# Side-chain replacements in a minibinder against YaaA

The binder covers a largely nonpolar surface of the bacterial UPF0246 protein YaaA, where leucines and isoleucines from strands and loops lie beside a helix bearing glutamates and lysines. The binder has 72 residues and lays two helices across this surface. All structures and effects described here come from computational prediction, not measurement, and real binding may differ.

Target sequence: MIVLISPAKTLDYSPTNITTETQPEFKKEIGELVAIMKKKSSKAIQELMGVSENLAELNVARYHQFSDVFDGDNSKQALLAFKGDVYTHIDVASFSEEDFSFAQGHLRILSGLYGLLRPLDRIQPYRLEMGIKLKIKSQRSLWILGLKNHQCNK

Starting binder sequence: SHLTPEQEAVAAALVAYMKATMNFMIALVEEEERENEDGEEEKEDKKLMKEIMRRMRDRVAEQFMKDVMAAQ

The two are predicted to dock like this:
């Protein structure tokens, strides 16, 4: 069955030896959203995303640097790029090639910018998730999926 | 491949959850729109942003169900 998880706030773009990749499936919508985000001031981003002034300025730079081409220089596989408690517990460093293949078919990440990500989909540095995080924080959606595993046993 | 009634109910619940989550993002854009006195270009951009988010929401729901069926 498929497991649905949330994105992390923190990204890790340190180098990886994992070369297997896919491309995000919603590039048209992604590009359209980025074009709008590029027009926003640091203050507008701060208000929309509920982030500090410093984080808002970082995200202004990220949207201005965003490319419609996703390559090894500007992007990293989503499962490897997201850093946080959920992703640490997955222990991706121990994954074999077969583990990545299984995850690619069975794990999905819901993202405000990217829509629906597979583990090996390349993502660029971004922050649109604070609005989703504020609402997800109250729902704890990741562990709701974990708690439903027994309901999916049939 | 076939889903059991229980698997269908769980998949439908997950789709509803994803739509509700993405609808909260749209509502945040609507709240910002009401709180600011935006110019005409900014109003059109926020309207476009919401339209893109709604289209992505619907496509995400469709793709998730395709992925569920393929993962059988």
């Amino acid at each position: 069955m498929i497991v649905l998880i949330s994105p992390a706030k923190t990204l890790d773009y340190s180098p990886t030896n994992i070369t297997t990749e896919t491309q995000p499936e919603f590039k048209k919508e992604i590009g359209e959203l980025v074009a709008i985000m590029k027009k926003k001031s640091s203050k507008a981003i701060q208000e929309l995303m509920g982030v500090s002034e410093n984080l808002a300025e970082l995200n202004v730079a990220r949207y201005h640097q965003f490319s419609d081409v996703f390559d090894g220089d500007n992007s990293k596989q989503a499962l490897l790029a997201f850093k946080g408690d959920v992703y640490t517990h997955i222990d991706v460093a121990s994954f074999s090639e077969e583990d990545f293949s299984f995850a690619q078919g069975h794990l999905r990440i819901l993202s405000g910018l990217y829509g629906l990500l597979r583990p090996l989909d390349r993502i660029q540095p971004y922050r649109l998730e604070m609005g989703i995080k504020l609402k997800i924080k109250s729902q704890r959606s990741l562990w709701i999926l974990g708690l439903k595993n027994h309901q999916c046993n049939k | 491949s076939h889903l059991t009634p229980e698997q269908e109910a769980v998949a439908a619940a997950l789709v509803a959850y994803m739509k509700a989550t993405m609808n909260f993002m749209i509502a945040l854009v609507e709240e910002e729109e009401r709180e600011n006195e935006d110019g005409e270009e900014e109003k059109e951009d926020k309207k476009l942003m919401k339209e893109i988010m709604r289209r992505m929401r619907d496509r995400v729901a469709e793709q998730f169900m395709k992925d569920v069926m393929a993962a059988q």

Each candidate is made from the working design, the best so far, and compared with it. Replacements always refer to the binder.

1. Under L28K/D45G, the interface is predicted to become neither stronger nor weaker. In helix 1, K28 reaches target L48, where the leucine has no steady partner. In helix 2, glycine gives up the salt bridge from D45 to target K39. Either both changes matter little or they offset each other, and neither is kept.

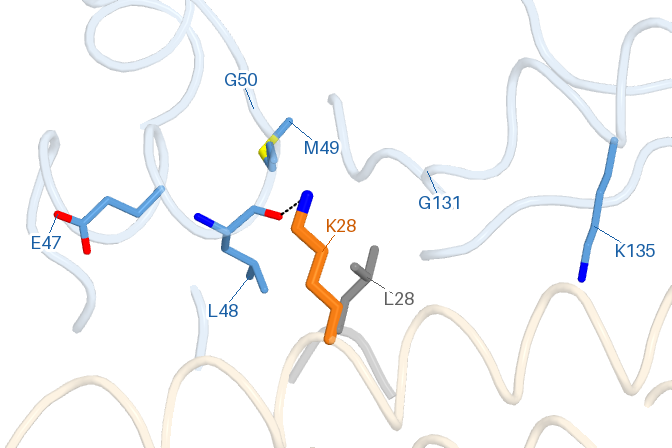
L28K near target E47 and L48, with the old side chain gray, the new one orange and target residues blue. These views use one predicted model apiece and draw its polar contacts as dashes; the text follows the consensus of the predictions, so the two can differ.

2. I52N/V60M, placed in the working design, shifts predicted binding very unfavorably. I52 in helix 2 lies against target E29, E32 and L33. Asparagine hydrogen-bonds to the E29 backbone and to E32 but leaves L33, while M60 trades target L116 for L110. Polar bonds may be poor compensation for a nonpolar fit, or methionine may be too long for its site. The pair is dropped.

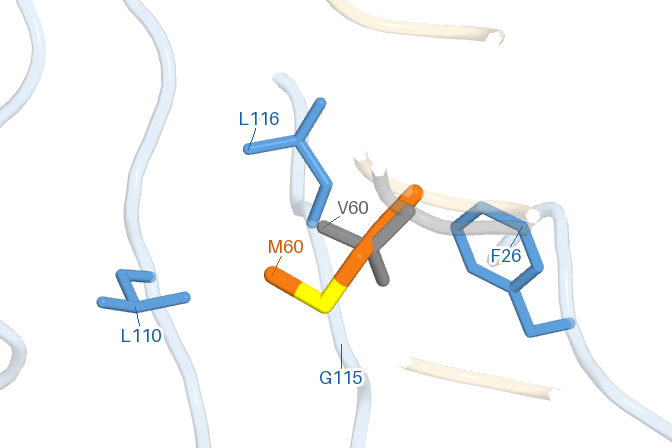
V60M among target F26, L110, G115 and L116.

3. Against the working design, M49V/I52K likely loses on binding, and by a wide margin. Originally these helix 2 residues cover target I36 and M37, and target E29, E32 and L33, respectively. The candidate cannot be placed reliably, so there are no new contacts to interpret. Like the previous candidate, it puts a polar side chain at 52, which suggests that this position needs a nonpolar one despite the nearby glutamates. It is set aside.

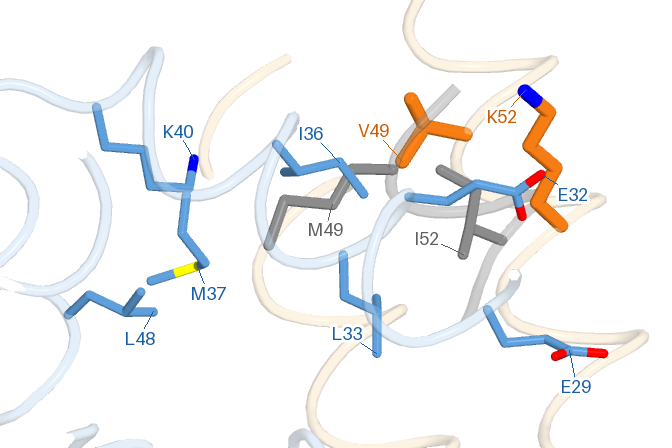
M49V/I52K with target E29, E32, L33, I36 and M37.

4. The Q7D candidate is predicted to bind about as strongly as the working design. Q7, early in helix 1, has no lasting contact, and aspartate only grazes target M1. A position so peripheral probably offers the new charge little to act on, and Q7 stays.

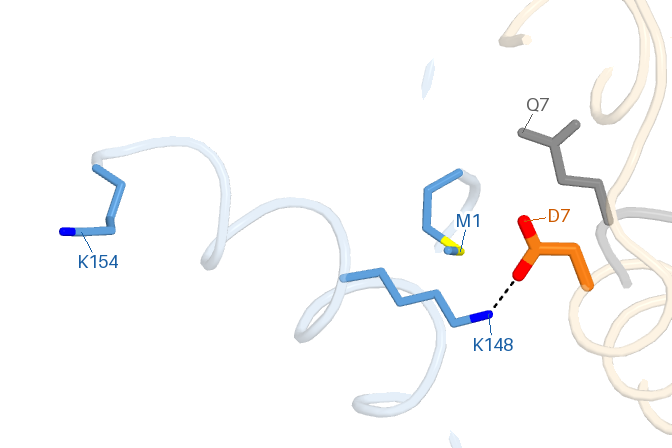
Q7D near target M1, K148 and K154.

5. With L14Q, predicted binding improves. The leucine in helix 1 rests against target L145, whereas glutamine hydrogen-bonds to the backbone of target I2. An amide can satisfy a main-chain polar group as a hydrocarbon cannot, which plausibly explains the gain. Farther along the helix, binder Y17 gains a hydrogen bond to the backbone of target K133, and binder T21 meets target I132. This candidate becomes the working design.

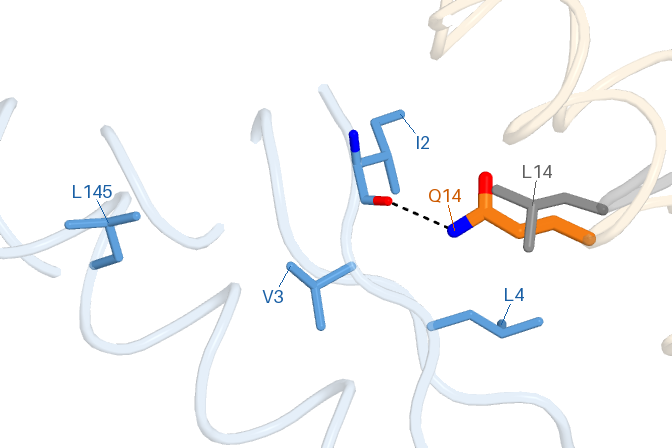
L14Q beside target I2, V3, L4 and L145.

6. Under L28Y, the modelled interface keeps about the same strength. L28 now touches target M130. Tyrosine preserves that contact, adds target L48, G131 and L134, and hydrogen-bonds to the backbone of target E47 and L48. However, the recent gains at binder Y17 and T21 disappear, as does a salt bridge from binder E32 to target K40. The richer local fit seems to be paid for elsewhere, and the tyrosine is not kept.

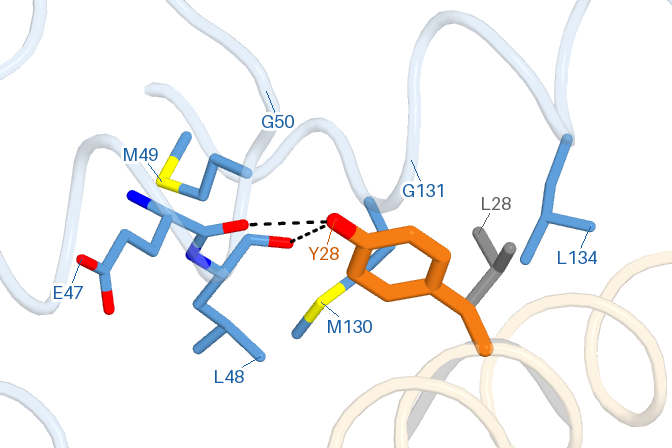
L28Y among target E47, L48, M130, G131 and L134, with the old binder laid onto the new pose.

7. F24G/L28R, introduced into the working design, shifts predicted binding favorably. Arginine stays against target M130 and hydrogen-bonds to the backbone of target E47 and L48, a natural role for a guanidinium group facing carbonyl oxygens. One helical turn away, F24 only skims target M130 and G131, so glycine sacrifices little contact. Since tyrosine reaches the same backbone without benefit, those bonds alone are an incomplete explanation. The positive charge or the removal of the ring at 24 may contribute. Both replacements are carried forward.

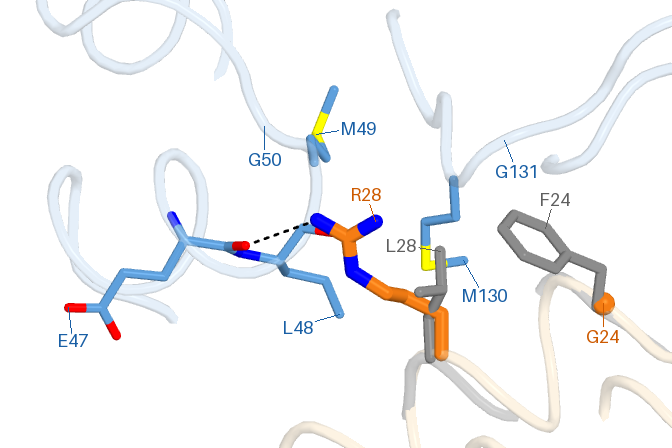
F24G/L28R near target E47, L48, M130 and G131.

8. Against the working design, F64Y likely ties on binding. The phenylalanine in helix 2 sits against target I2 and L116. Tyrosine adds a hydrogen bond to the I2 backbone but leaves L116, which binder Q63 picks up. The exchange appears even, and F64 is retained.

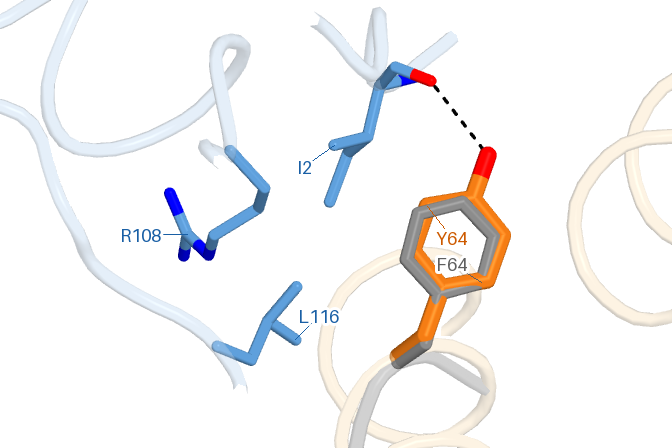
F64Y beside target I2, R108 and L116.

9. The Q14M/M18V candidate is expected to bind less strongly than the working design. Methionine at 14 loses the hydrogen bond to the backbone of target I2 and makes only glancing contact there. The shorter valine at 18 keeps target L110 but no longer reaches target L4. Either loss in helix 1 could be responsible, judging from this pair alone, and neither replacement is kept.

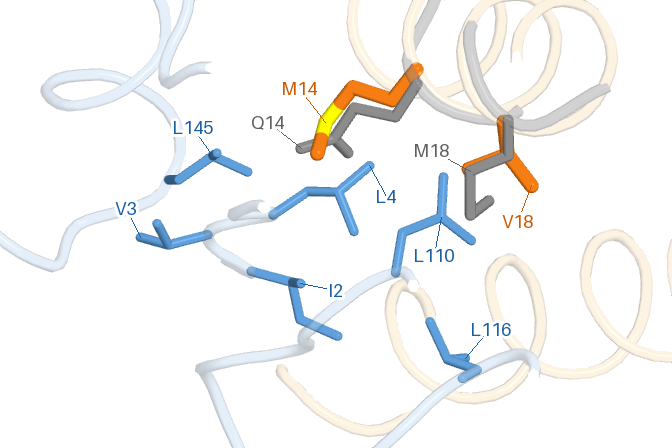
Q14M/M18V with target I2, L4 and L110.

10. With M49D, predicted binding suffers. Like the methionine, aspartate touches target I36, and it adds a salt bridge to target K39. On the other helix, binder R28 loses target M130 and binder E32 loses target L48, although other contacts form. Stripping water from a carboxylate beside a nonpolar residue probably costs more than the ion pair returns. Binder M49 stays.

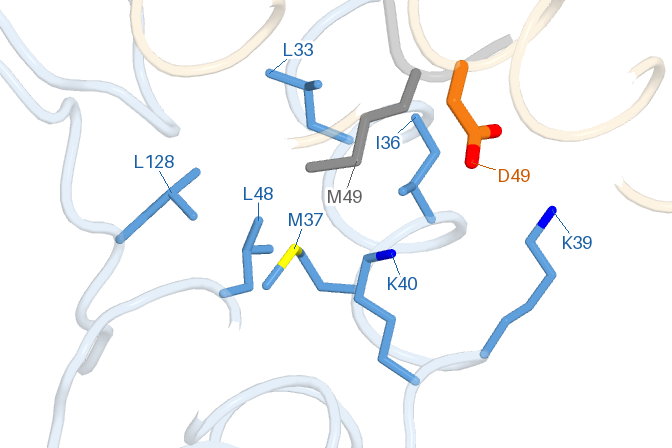
M49D near target I36, M37, K39 and K40.

11. Under M18V alone, the interface is expected to be neither stronger nor weaker. Valine again holds target L110 and gives up target L4, this time with no evident penalty. That points to Q14M as the harmful part of candidate 9 and supports a role for the glutamine's hydrogen bond. The working design is unchanged.

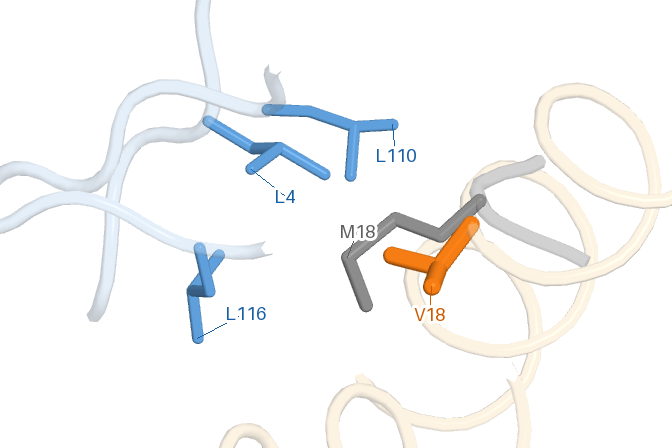
M18V with target L4, L110 and L116.

12. V29L/E41D, placed in the working design, leaves predicted binding about where it was. In helix 1, leucine settles against target M130, which valine scarcely reaches. In helix 2, the shorter aspartate loses the salt bridge from E41 to target K39. Binder R28 also loses its bond to the backbone of target L48. Gains and losses may cancel, and the pair is not adopted.

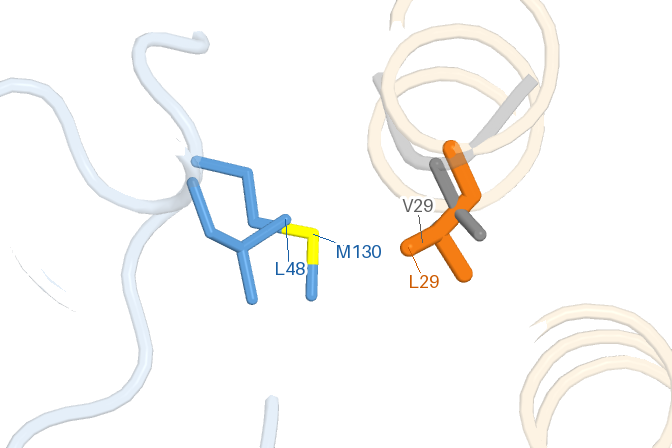
V29L beside target L48 and M130.

13. Against the working design, M18I/M22F likely wins on binding. Isoleucine keeps the methionine's contacts with target L4 and L110, while phenylalanine, one turn along helix 1, extends from target L110 to G112. Binder M49 also gains target K40, and binder F64 gains target L4. A flat ring can lie close to the backbone at a glycine, and both new side chains have less flexibility to lose than methionine. Either effect could help, and both replacements enter the working design.

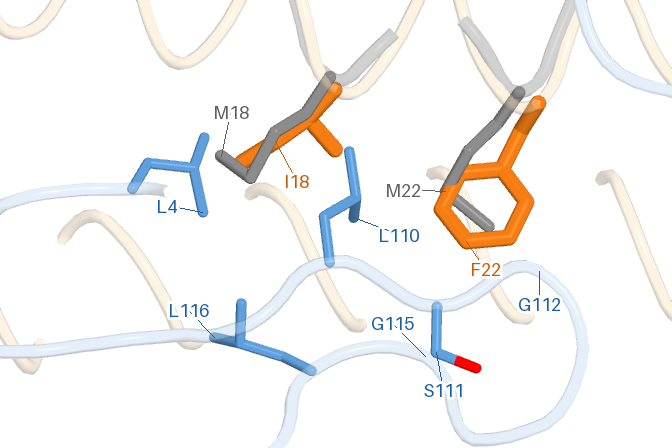
M18I/M22F against target L4, L110, S111 and G112.

14. The D45E/Q63L candidate binds, as modelled, about as strongly as the working design. In helix 2, glutamate preserves the salt bridge to target K39 but loses the aspartate's close fit against target I36 and K39. Leucine at 63 broadens a contact with target F26 to include E25 and L116. The added nonpolar contact may merely balance what is lost, and neither replacement is kept.

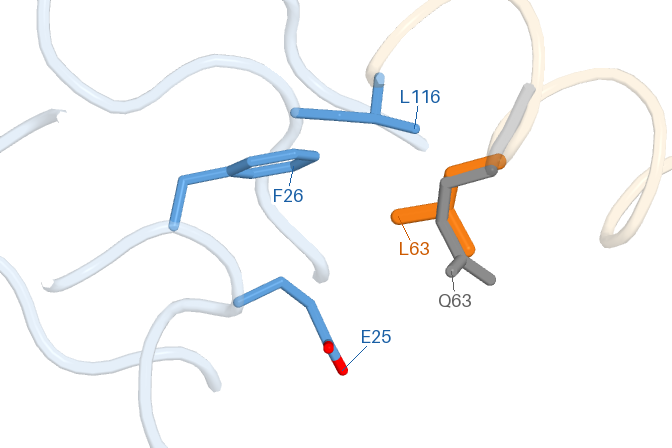
Q63L near target E25, F26 and L116.

15. With T21Y/I52V, predicted binding is essentially unaffected. Tyrosine meets target L110 just as threonine does, finding no new partner for its ring. Valine retains the isoleucine's contacts with target E29, E32 and L33. Set beside candidates 2 and 3, this suggests that nonpolar character matters more at 52 than exact size. The working design stands.

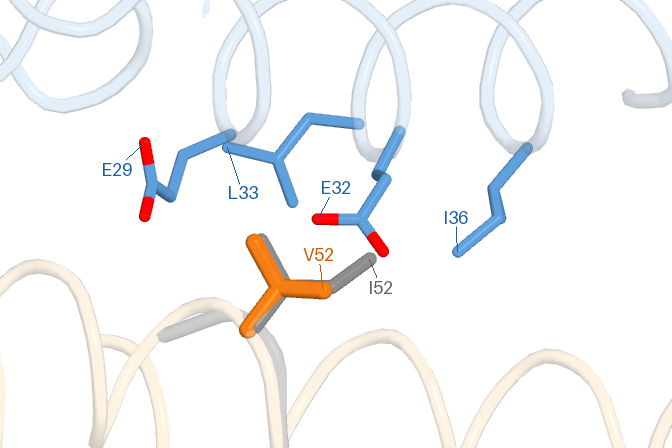
I52V against target E29, E32, L33 and I36.

16. Under F22Q/M49Q, the interface is predicted to become weaker. Glutamine at 22 only brushes the surface where phenylalanine covers target L110 and G112. Glutamine at 49 stays against target I36 and hydrogen-bonds to target K40, but binder R28 and M53 both lose target M130. Reduced nonpolar contact is the likely cause, though the two replacements cannot be separated. Both are discarded.

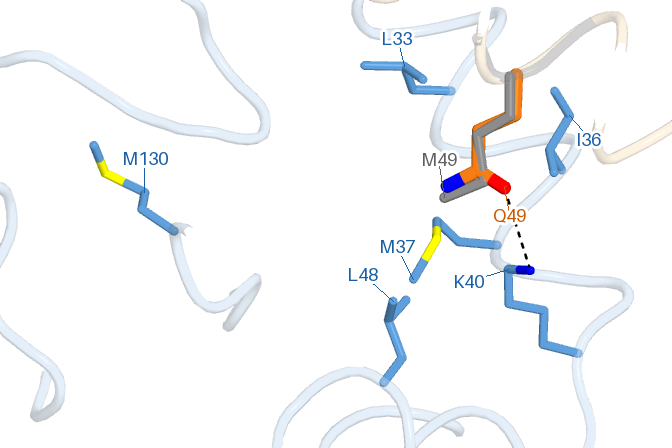
M49Q near target I36, K40 and M130.

The best design overall is candidate 13, which carries L14Q/M18I/M22F/F24G/L28R. Its interface is modelled with confidence, and it is predicted to bind far better than the start.

Final binder sequence: SHLTPEQEAVAAAQVAYIKATFNGMIARVEEEERENEDGEEEKEDKKLMKEIMRRMRDRVAEQFMKDVMAAQ

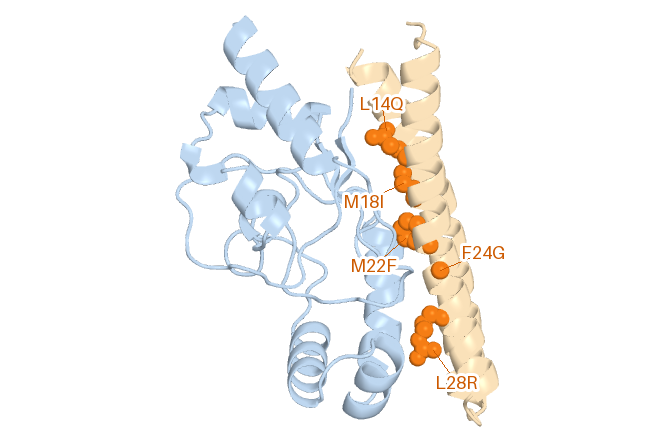
The whole final complex, with the target pale blue, the binder pale orange and the side chains that differ from the start as orange spheres.

Against this surface of YaaA, the predictions favor a nonpolar center flanked by hydrogen bonds to the target's backbone. On binder helix 1, the clearest single preference is glutamine at 14, facing the backbone of target I2. Isoleucine at 18 with phenylalanine at 22 suits target L4, L110 and G112, and arginine at 28 with glycine at 24 suits the region of target E47, L48 and M130. These last preferences are supported only as pairs.

On helix 2, the predictions favor methionine at 49 and a branched nonpolar residue at 52, facing the target helix around L33 and I36, with binder V60 and F64 covering target F26, L116 and I2. Binder R55, R59 and D67 supply salt bridges to target E29, E32 and R108, though their importance is untested. The replacements to avoid are those that remove the amide at 14 or put polar side chains at 22, 49 or 52, with the most direct evidence at 49. An added hydrogen bond or salt bridge is not by itself a sign of better predicted binding, especially where it displaces a well-fitted nonpolar side chain.